The target is an SCP2 domain-containing protein from Oceanospirillaceae: MKKALNNPVGRTLLRGLLKLNAKRYQLKNKNDNEVSEMADLNAIFTEMKSRFNADAAAGTDAVFQYEISDGGEWYVSVQDGGCEVAEGNSGDATVTLRMDSATLEEVMSGETDGMQAFMTGRIQADGDIMLATKLAALFPVA

The starting binder is an antibody Fv, numbered sequentially along each chain: VH: QVQLVQSGAEVKKPGASVKVSCKAFGYTFTDSMIHWVRQAPGQGLEWVGWIFNPNGMTRYAQKFQGRVTMTRDTSISTAYMELSRLRSDDTAVYYCARSPLGSSFYLDSWGQGTMVTVSS VL: DIQMTQSPSSVSASVGDRVTIACQASQYINNRLNWYQQRPGKAPQLLIYKASNLQSGVPSRFSGSGSGTDFTLTINSLQPEDFATYYCQQSYNNILTFGGGTKLEIK

This is the structural model for those sequences.
Amino acid sequence: MKKALNNPVGRTLLRGLLKLNAKRYQLKNKNDNEVSEMADLNAIFTEMKSRFNADAAAGTDAVFQYEISDGGEWYVSVQDGGCEVAEGNSGDATVTLRMDSATLEEVMSGETDGMQAFMTGRIQADGDIMLATKLAALFPVA
Amino acid sequence: QVQLVQSGAEVKKPGASVKVSCKAFGYTFTDSMIHWVRQAPGQGLEWVGWIFNPNGMTRYAQKFQGRVTMTRDTSISTAYMELSRLRSDDTAVYYCARSPLGSSFYLDSWGQGTMVTVSS
Amino acid sequence: DIQMTQSPSSVSASVGDRVTIACQASQYINNRLNWYQQRPGKAPQLLIYKASNLQSGVPSRFSGSGSGTDFTLTINSLQPEDFATYYCQQSYNNILTFGGGTKLEIK
Repeated sequence: MKKALNNPVGRTLLRGLLKLNAKRYQLKNKNDNEVSEMADLNAIFTEMKSRFNADAAAGTDAVFQYEISDGGEWYVSVQDGGCEVAEGNSGDATVTLRMDSATLEEVMSGETDGMQAFMTGRIQADGDIMLATKLAALFPVA
Repeated sequence: QVQLVQSGAEVKKPGASVKVSCKAFGYTFTDSMIHWVRQAPGQGLEWVGWIFNPNGMTRYAQKFQGRVTMTRDTSISTAYMELSRLRSDDTAVYYCARSPLGSSFYLDSWGQGTMVTVSS
Repeated sequence: DIQMTQSPSSVSASVGDRVTIACQASQYINNRLNWYQQRPGKAPQLLIYKASNLQSGVPSRFSGSGSGTDFTLTINSLQPEDFATYYCQQSYNNILTFGGGTKLEIK
């Protein structure tokens, strides 16, 4: 998965896999007459962890809580130059980020800049917002 | 104590510009956002926009897009709002107000207000 | 766009009365609603943030409640200094929208 996001063919394949998994998940949770697409959050957050830039994490201790309106809660803990990703609510988030799964996917792919998404209201943020501005360096797209 | 002190009253002709300043005291300026809110005589509160003091990023209410510019100078803990192509319905008291960083945007300290009068 | 409907637009009450002011959002805003008091000739002051949290220095006779779309400011045992205009304000979409205000007058 790591190499897929730095290559146009790889990004296309990753999006295809995410879309396929999202369709299967949504069909389990919706009636038979409705087909909708939902991102596979486990795959997205696993990919985020693989992007972790330990060099950028020097001196940073933070818990980034993600609340995905159409998917669930995930958190990313950056401590001691390392990174943990887990499903659920951390209970001790340094900053909380709220968005839908489409916005998360667009930011992960580089289609949308995270600060622009905040400016336009696609991302809501509470807590230590200055730590949130470091996410692009901690988890670079390219 | 947190305090926001604004520049003095302005009288302008239609078509001119006005620039209002807001100097912050008693806290770390870059731990905040500054909002601008106006109130026409006898009317309610109207949000104009905010500036994110750490990096200068701004958002404006759609009504003011293209006529307002918000800036700040972190070296002197001062925010500015400039409104151009003034017209008589821009006559109002303009407030600056502080919020903590984040999306809750509660305005916990307000400046004293700056009266801007636009008349022929 | 999220619109805030504040009611009533004015209310007359006596010292010692209990007053309730309502604020309704045009869509779900969770608890992202704040209340302000504006006395005549003064800047607004924060009373309540995030629906129900009392700002430091605000008397306990003020309280806020609600979530989602329907919110209420309650003032118990009105005092002479409470005769003012009250505004609600939402921030759920990272812009601010104020209600139209409720003027609280002496009867």

The site combines hydrophobic residues on the target's helices (M115, F118, M119, I129, M130) with a strand and loop running from Q124 through the acidic D126 and D128. Target R98 lies nearby. Binder residues are marked VH or VL throughout. None of these binders has been made or tested, so all structures and binding effects are predictions.

## Mutant 1

What does VL N93S, in CDR-L3, do to the starting design?

The mutant is predicted to bind more weakly, and the start remains the running best. The asparagine only grazes target G121 and Q124, and the serine version has no reliable pose, so the contacts leave the loss unexplained.

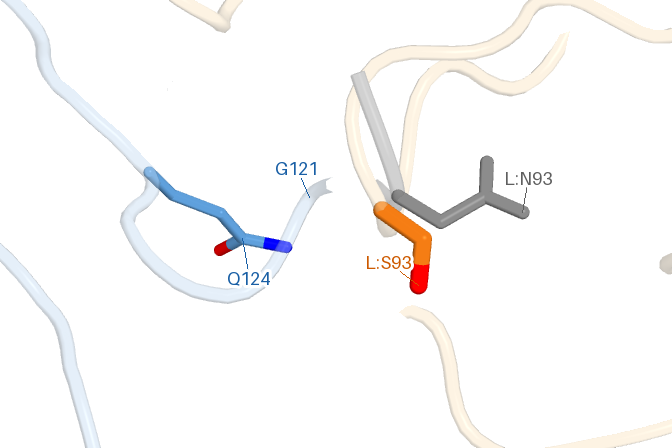
VL N93S near target G121 and Q124, with the old side chain gray, the new one orange and target residues blue. Here and below, any dashes link polar atoms that lie close in one sampled model; the text goes by what most predictions agree on, which may be fewer bonds.

## Mutant 2

How does VH F105W, in CDR-H3, fare?

It is predicted to bind more tightly and is carried forward. Phenylalanine only brushes target F118, whereas tryptophan rests against F118, D126 and I129 and hydrogen-bonds to the A125 backbone. Its larger ring and NH donor probably suit this junction of hydrophobic side chains and exposed backbone. The pose also shifts: VH F52 reaches target T133, while VH S103 loses contacts with target Q124 and A125.

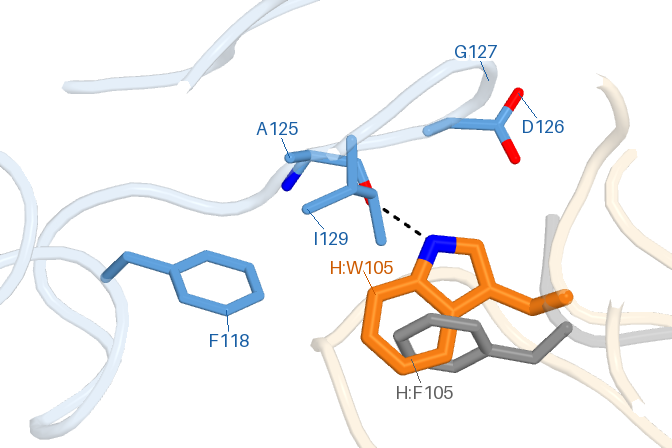
VH F105W among target F118, A125, D126 and I129, with the old binder laid onto the new pose.

## Mutant 3

What follows from VL S91L, in CDR-L3?

Predicted binding is much weaker, so serine stays. It has no steady target contact, and the leucine version cannot be placed with confidence. The bulkier side chain may crowd neighbouring loops, but the contacts do not show this.

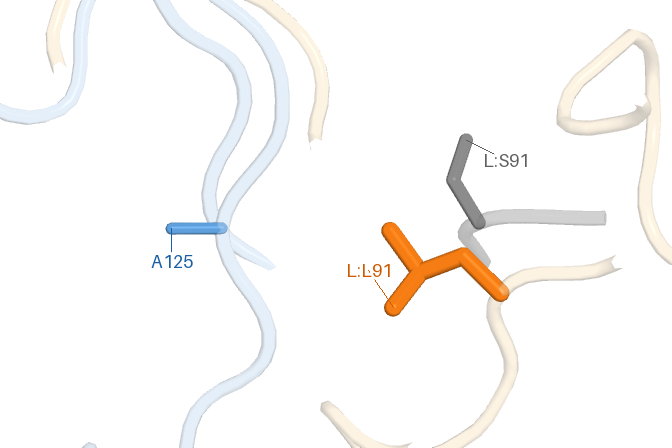
VL S91L near target A125.

## Mutant 4

What happens with VH G102K, in CDR-H3?

This mutant is predicted to bind far more tightly and becomes the running best. Glycine scarcely reaches target D128, while lysine lies against it. Opposite charges plausibly help, although no salt bridge is modelled. Elsewhere, VH W50 gains contact with target M119 and VH F52 with target M115, while VH P54 leaves target M130.

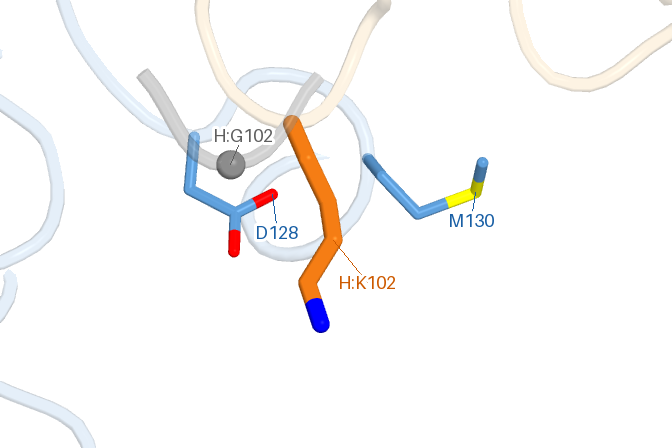
VH G102K beside target D128 and M130.

## Mutant 5

How do VH D31W in CDR-H1 and VH S103Y and S104Y in CDR-H3 act together?

The combination is predicted to bind much more weakly and is dropped. VH S104 hydrogen-bonds to the target G127 backbone and sits against I129, but tyrosine there only skims G127. VH W31 touches target M130 less than aspartate does, and VH Y103 makes only glancing contacts. Losing the backbone bonds is a plausible cause, though no substitution is isolated.

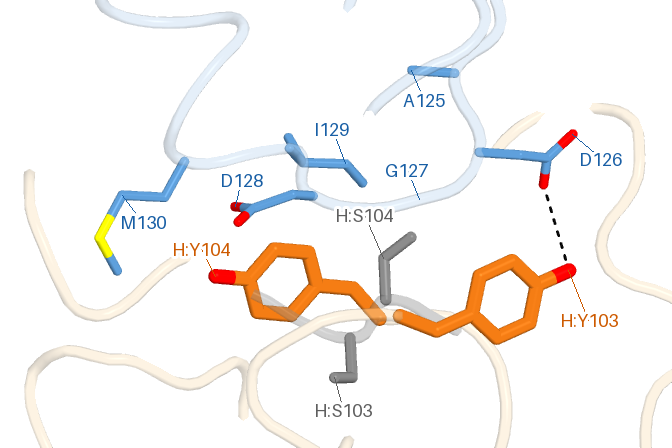
VH S103Y and S104Y along target A125 to M130.

## Mutant 6

What is the effect of VH K102L, in CDR-H3?

Binding is predicted to be far weaker, and lysine is kept. Lysine contacts target D128, whereas leucine yields no dependable pose. Since both glycine and leucine trail lysine, positive charge or long reach probably matters more here than bulk alone.

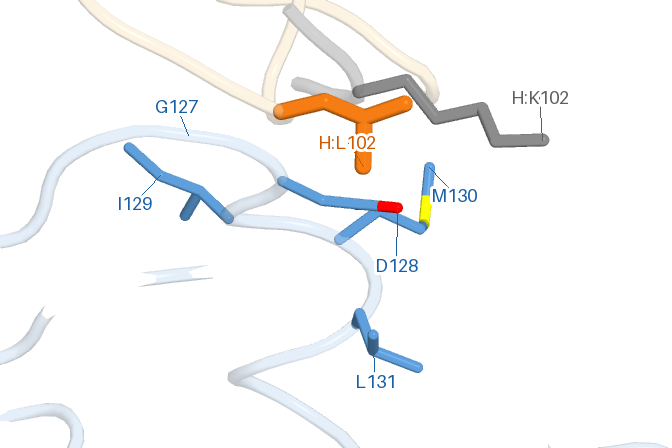
VH K102L laid onto the earlier design's pose, near target G127 to L131.

## Mutant 7

What does the reversal VH W105F do in the current CDR-H3?

The mutant is predicted to bind much more weakly, so tryptophan remains. Phenylalanine still meets target F118 and I129 but loses the D126 contact and the hydrogen bond to the A125 backbone. A new bond from VH S104 to target D126 apparently cannot compensate.

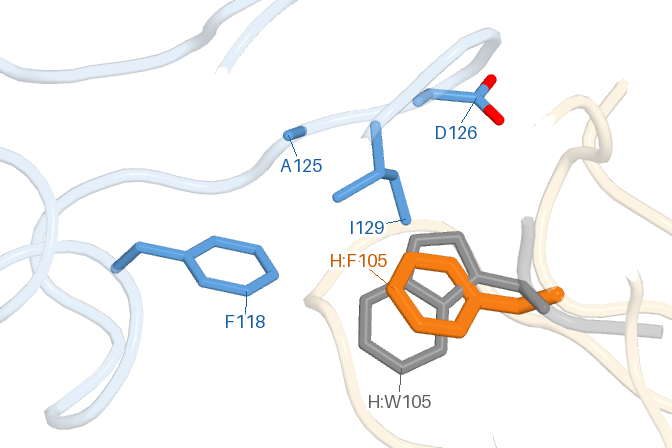
VH W105F with target F118, A125, D126 and I129.

## Mutant 8

What comes of combining VH I34M (CDR-H1), VL R32Y (CDR-L1) and VL N93L (CDR-L3)?

The result is predicted to bind more tightly, and all three enter the running best. VL R32 forms a salt bridge with target D126 but sits near the positive target R98. Tyrosine gives up the bridge, keeps the packing against D126 and may relieve repulsion. VH 34 has no steady target contact either way, and VL 93 still only grazes target R98 and Q124. VL N94 loses its bonds to the target F118 and I123 backbone. No single substitution can take the credit.

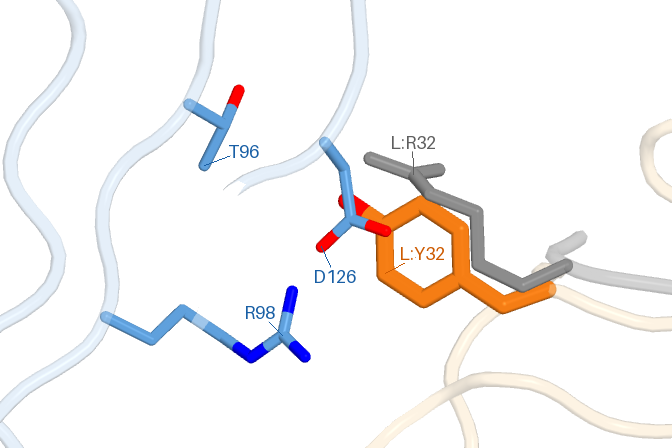
VL R32Y beside target T96, R98 and D126.

## Mutant 9

How does VL N94D, in CDR-L3, compare?

It is predicted to bind far more weakly and is set aside. Asparagine now lies against target Q124 and hydrogen-bonds to the A125 backbone, while aspartate gives no trustworthy pose. Although similar in size, aspartate lacks the amide donor and brings negative charge near target D126, either of which could account for the loss.

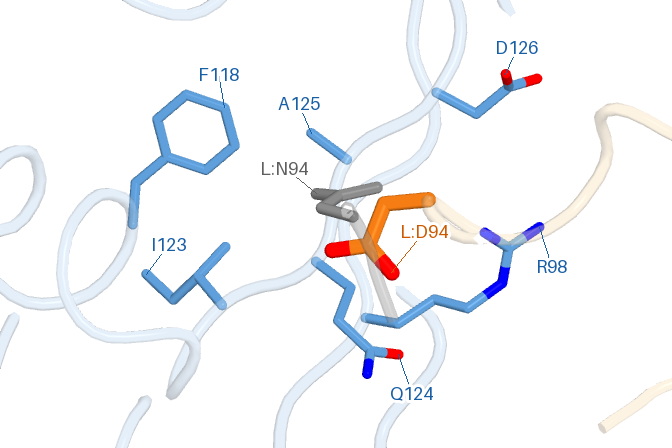
VL N94D near target Q124, A125 and D126.

## Mutant 10

With VH M34, VL Y32 and VL L93 in place, what does VH W105F do?

Again, predicted binding is much weaker, and tryptophan stays. Of the tryptophan's contacts, phenylalanine retains only target F118. The bonds from VH S104 to target G127 and from VL N94 to target A125 also disappear, suggesting that tryptophan helps seat its neighbours.

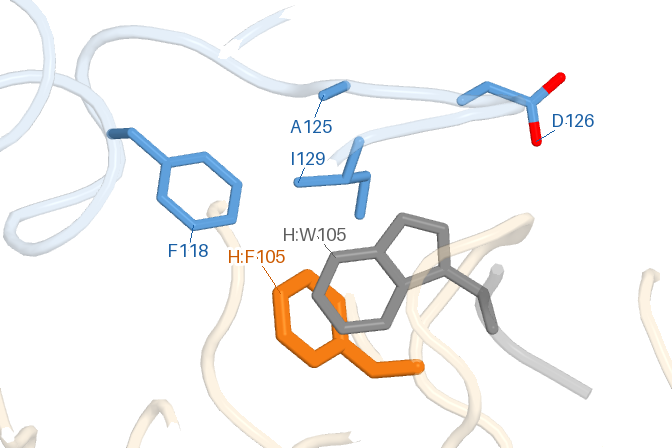
VH W105F beside target F118, A125, D126 and I129.

## Mutant 11

What results from VH D31W (CDR-H1), VH S104Q (CDR-H3) and VL Y32D (CDR-L1)?

This mutant is predicted to bind far more weakly and is not kept. In the running best, VH D31 brushes target M130, VH S104 bonds to target G127 and VL Y32 rests on target D126. The mutant has no reliable pose to compare. Aspartate may repel D126 and glutamine may be too long for the serine's place, but their effects cannot be separated.

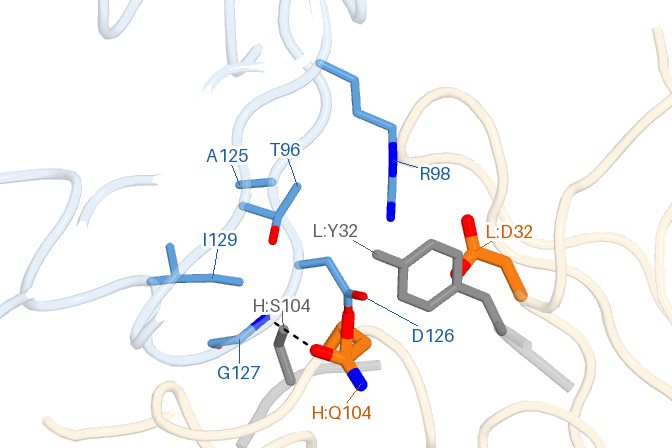
VH S104Q and VL Y32D near target R98, D126, G127 and I129.

## Mutant 12

Where do VH M57F (CDR-H2), VH W105F (CDR-H3) and VL L93N (CDR-L3) leave the design?

It is predicted to bind more weakly, leaving the running best unchanged. VH F57 adds target M115 to the existing M119 contact, and VL 93 remains marginal. VH F105 loses target D126 and the A125 bond, while VH S104 trades target G127 and I129 for D126, which also gains a salt bridge from VL K50. The loss is smaller than with VH W105F alone, so the other substitutions may partly offset it.

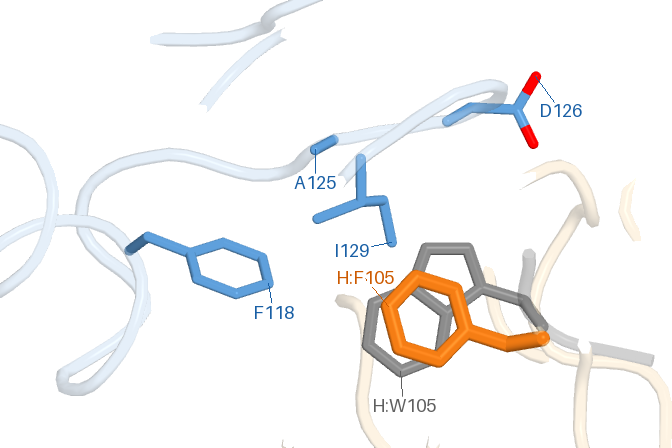
VH W105F among target F118, A125, D126 and I129.

## Mutant 13

How does the design respond to VH L101K, in CDR-H3?

Much weaker binding is predicted, so leucine is retained. Leucine nestles against target I129 and M130, with a backbone-to-backbone hydrogen bond to I129. Lysine exchanges these for a salt bridge with target D128, and the CDR-H2 contacts rearrange. The charge pair seems a poor trade for hydrophobic packing and backbone pairing.

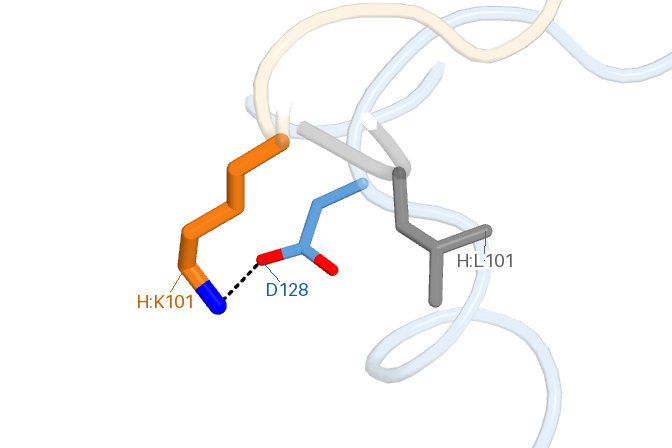
VH L101K beside target D128, with the old binder laid onto the new pose.

## Mutant 14

What does VH M33G, in CDR-H1, change?

The mutant is predicted to bind more weakly, and methionine stays. It touches target I129 only lightly, and glycine makes no steady contact. However, VH W50 loses target M119, and VH F52 moves from target M115 and F118 to M130. Methionine may therefore support the neighbouring aromatic residues.

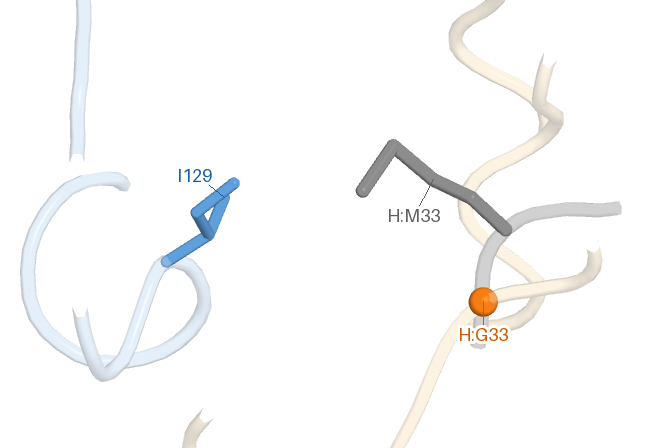
VH M33G near target I129.

## The overall best

Mutant 8 is the best design and is predicted to bind far more tightly than the start. It carries VH I34M, G102K and F105W with VL R32Y and N93L: VH: QVQLVQSGAEVKKPGASVKVSCKAFGYTFTDSMMHWVRQAPGQGLEWVGWIFNPNGMTRYAQKFQGRVTMTRDTSISTAYMELSRLRSDDTAVYYCARSPLKSSWYLDSWGQGTMVTVSS VL: DIQMTQSPSSVSASVGDRVTIACQASQYINNYLNWYQQRPGKAPQLLIYKASNLQSGVPSRFSGSGSGTDFTLTINSLQPEDFATYYCQQSYLNILTFGGGTKLEIK

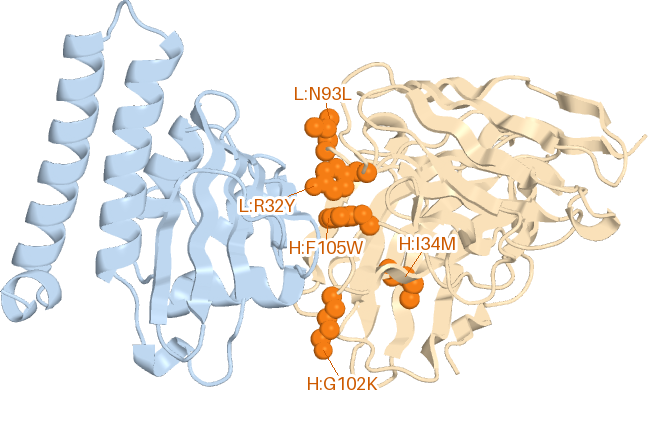
The final complex, with the target pale blue, the binder pale orange and side chains that differ from the start as orange spheres.

The predictions favor an interface centred on CDR-H3. Tryptophan at VH 105 covers target F118 and I129 while bonding to the A125 backbone. Lysine suits VH 102, beside target D128, whereas VH 101 does better with hydrophobic leucine against target I129 and M130. A small serine at VH 104 bonds to the target G127 backbone, though its replacements appear only in combinations.

Around this core, aromatic VH W50 and F52, with VH M57 and R59, cover the target's M115, F118 and M119 patch. The predictions also favor a neutral amide at VL 94 and, less certainly, tyrosine at VL 32 near the oppositely charged target R98 and D126.

They disfavor phenylalanine at VH 105, glycine or leucine at VH 102, lysine at VH 101 and aspartate at VL 94. Positions with little direct contact also call for care: enlarging VL S91 or shrinking VL N93 or VH M33 weakens predicted binding.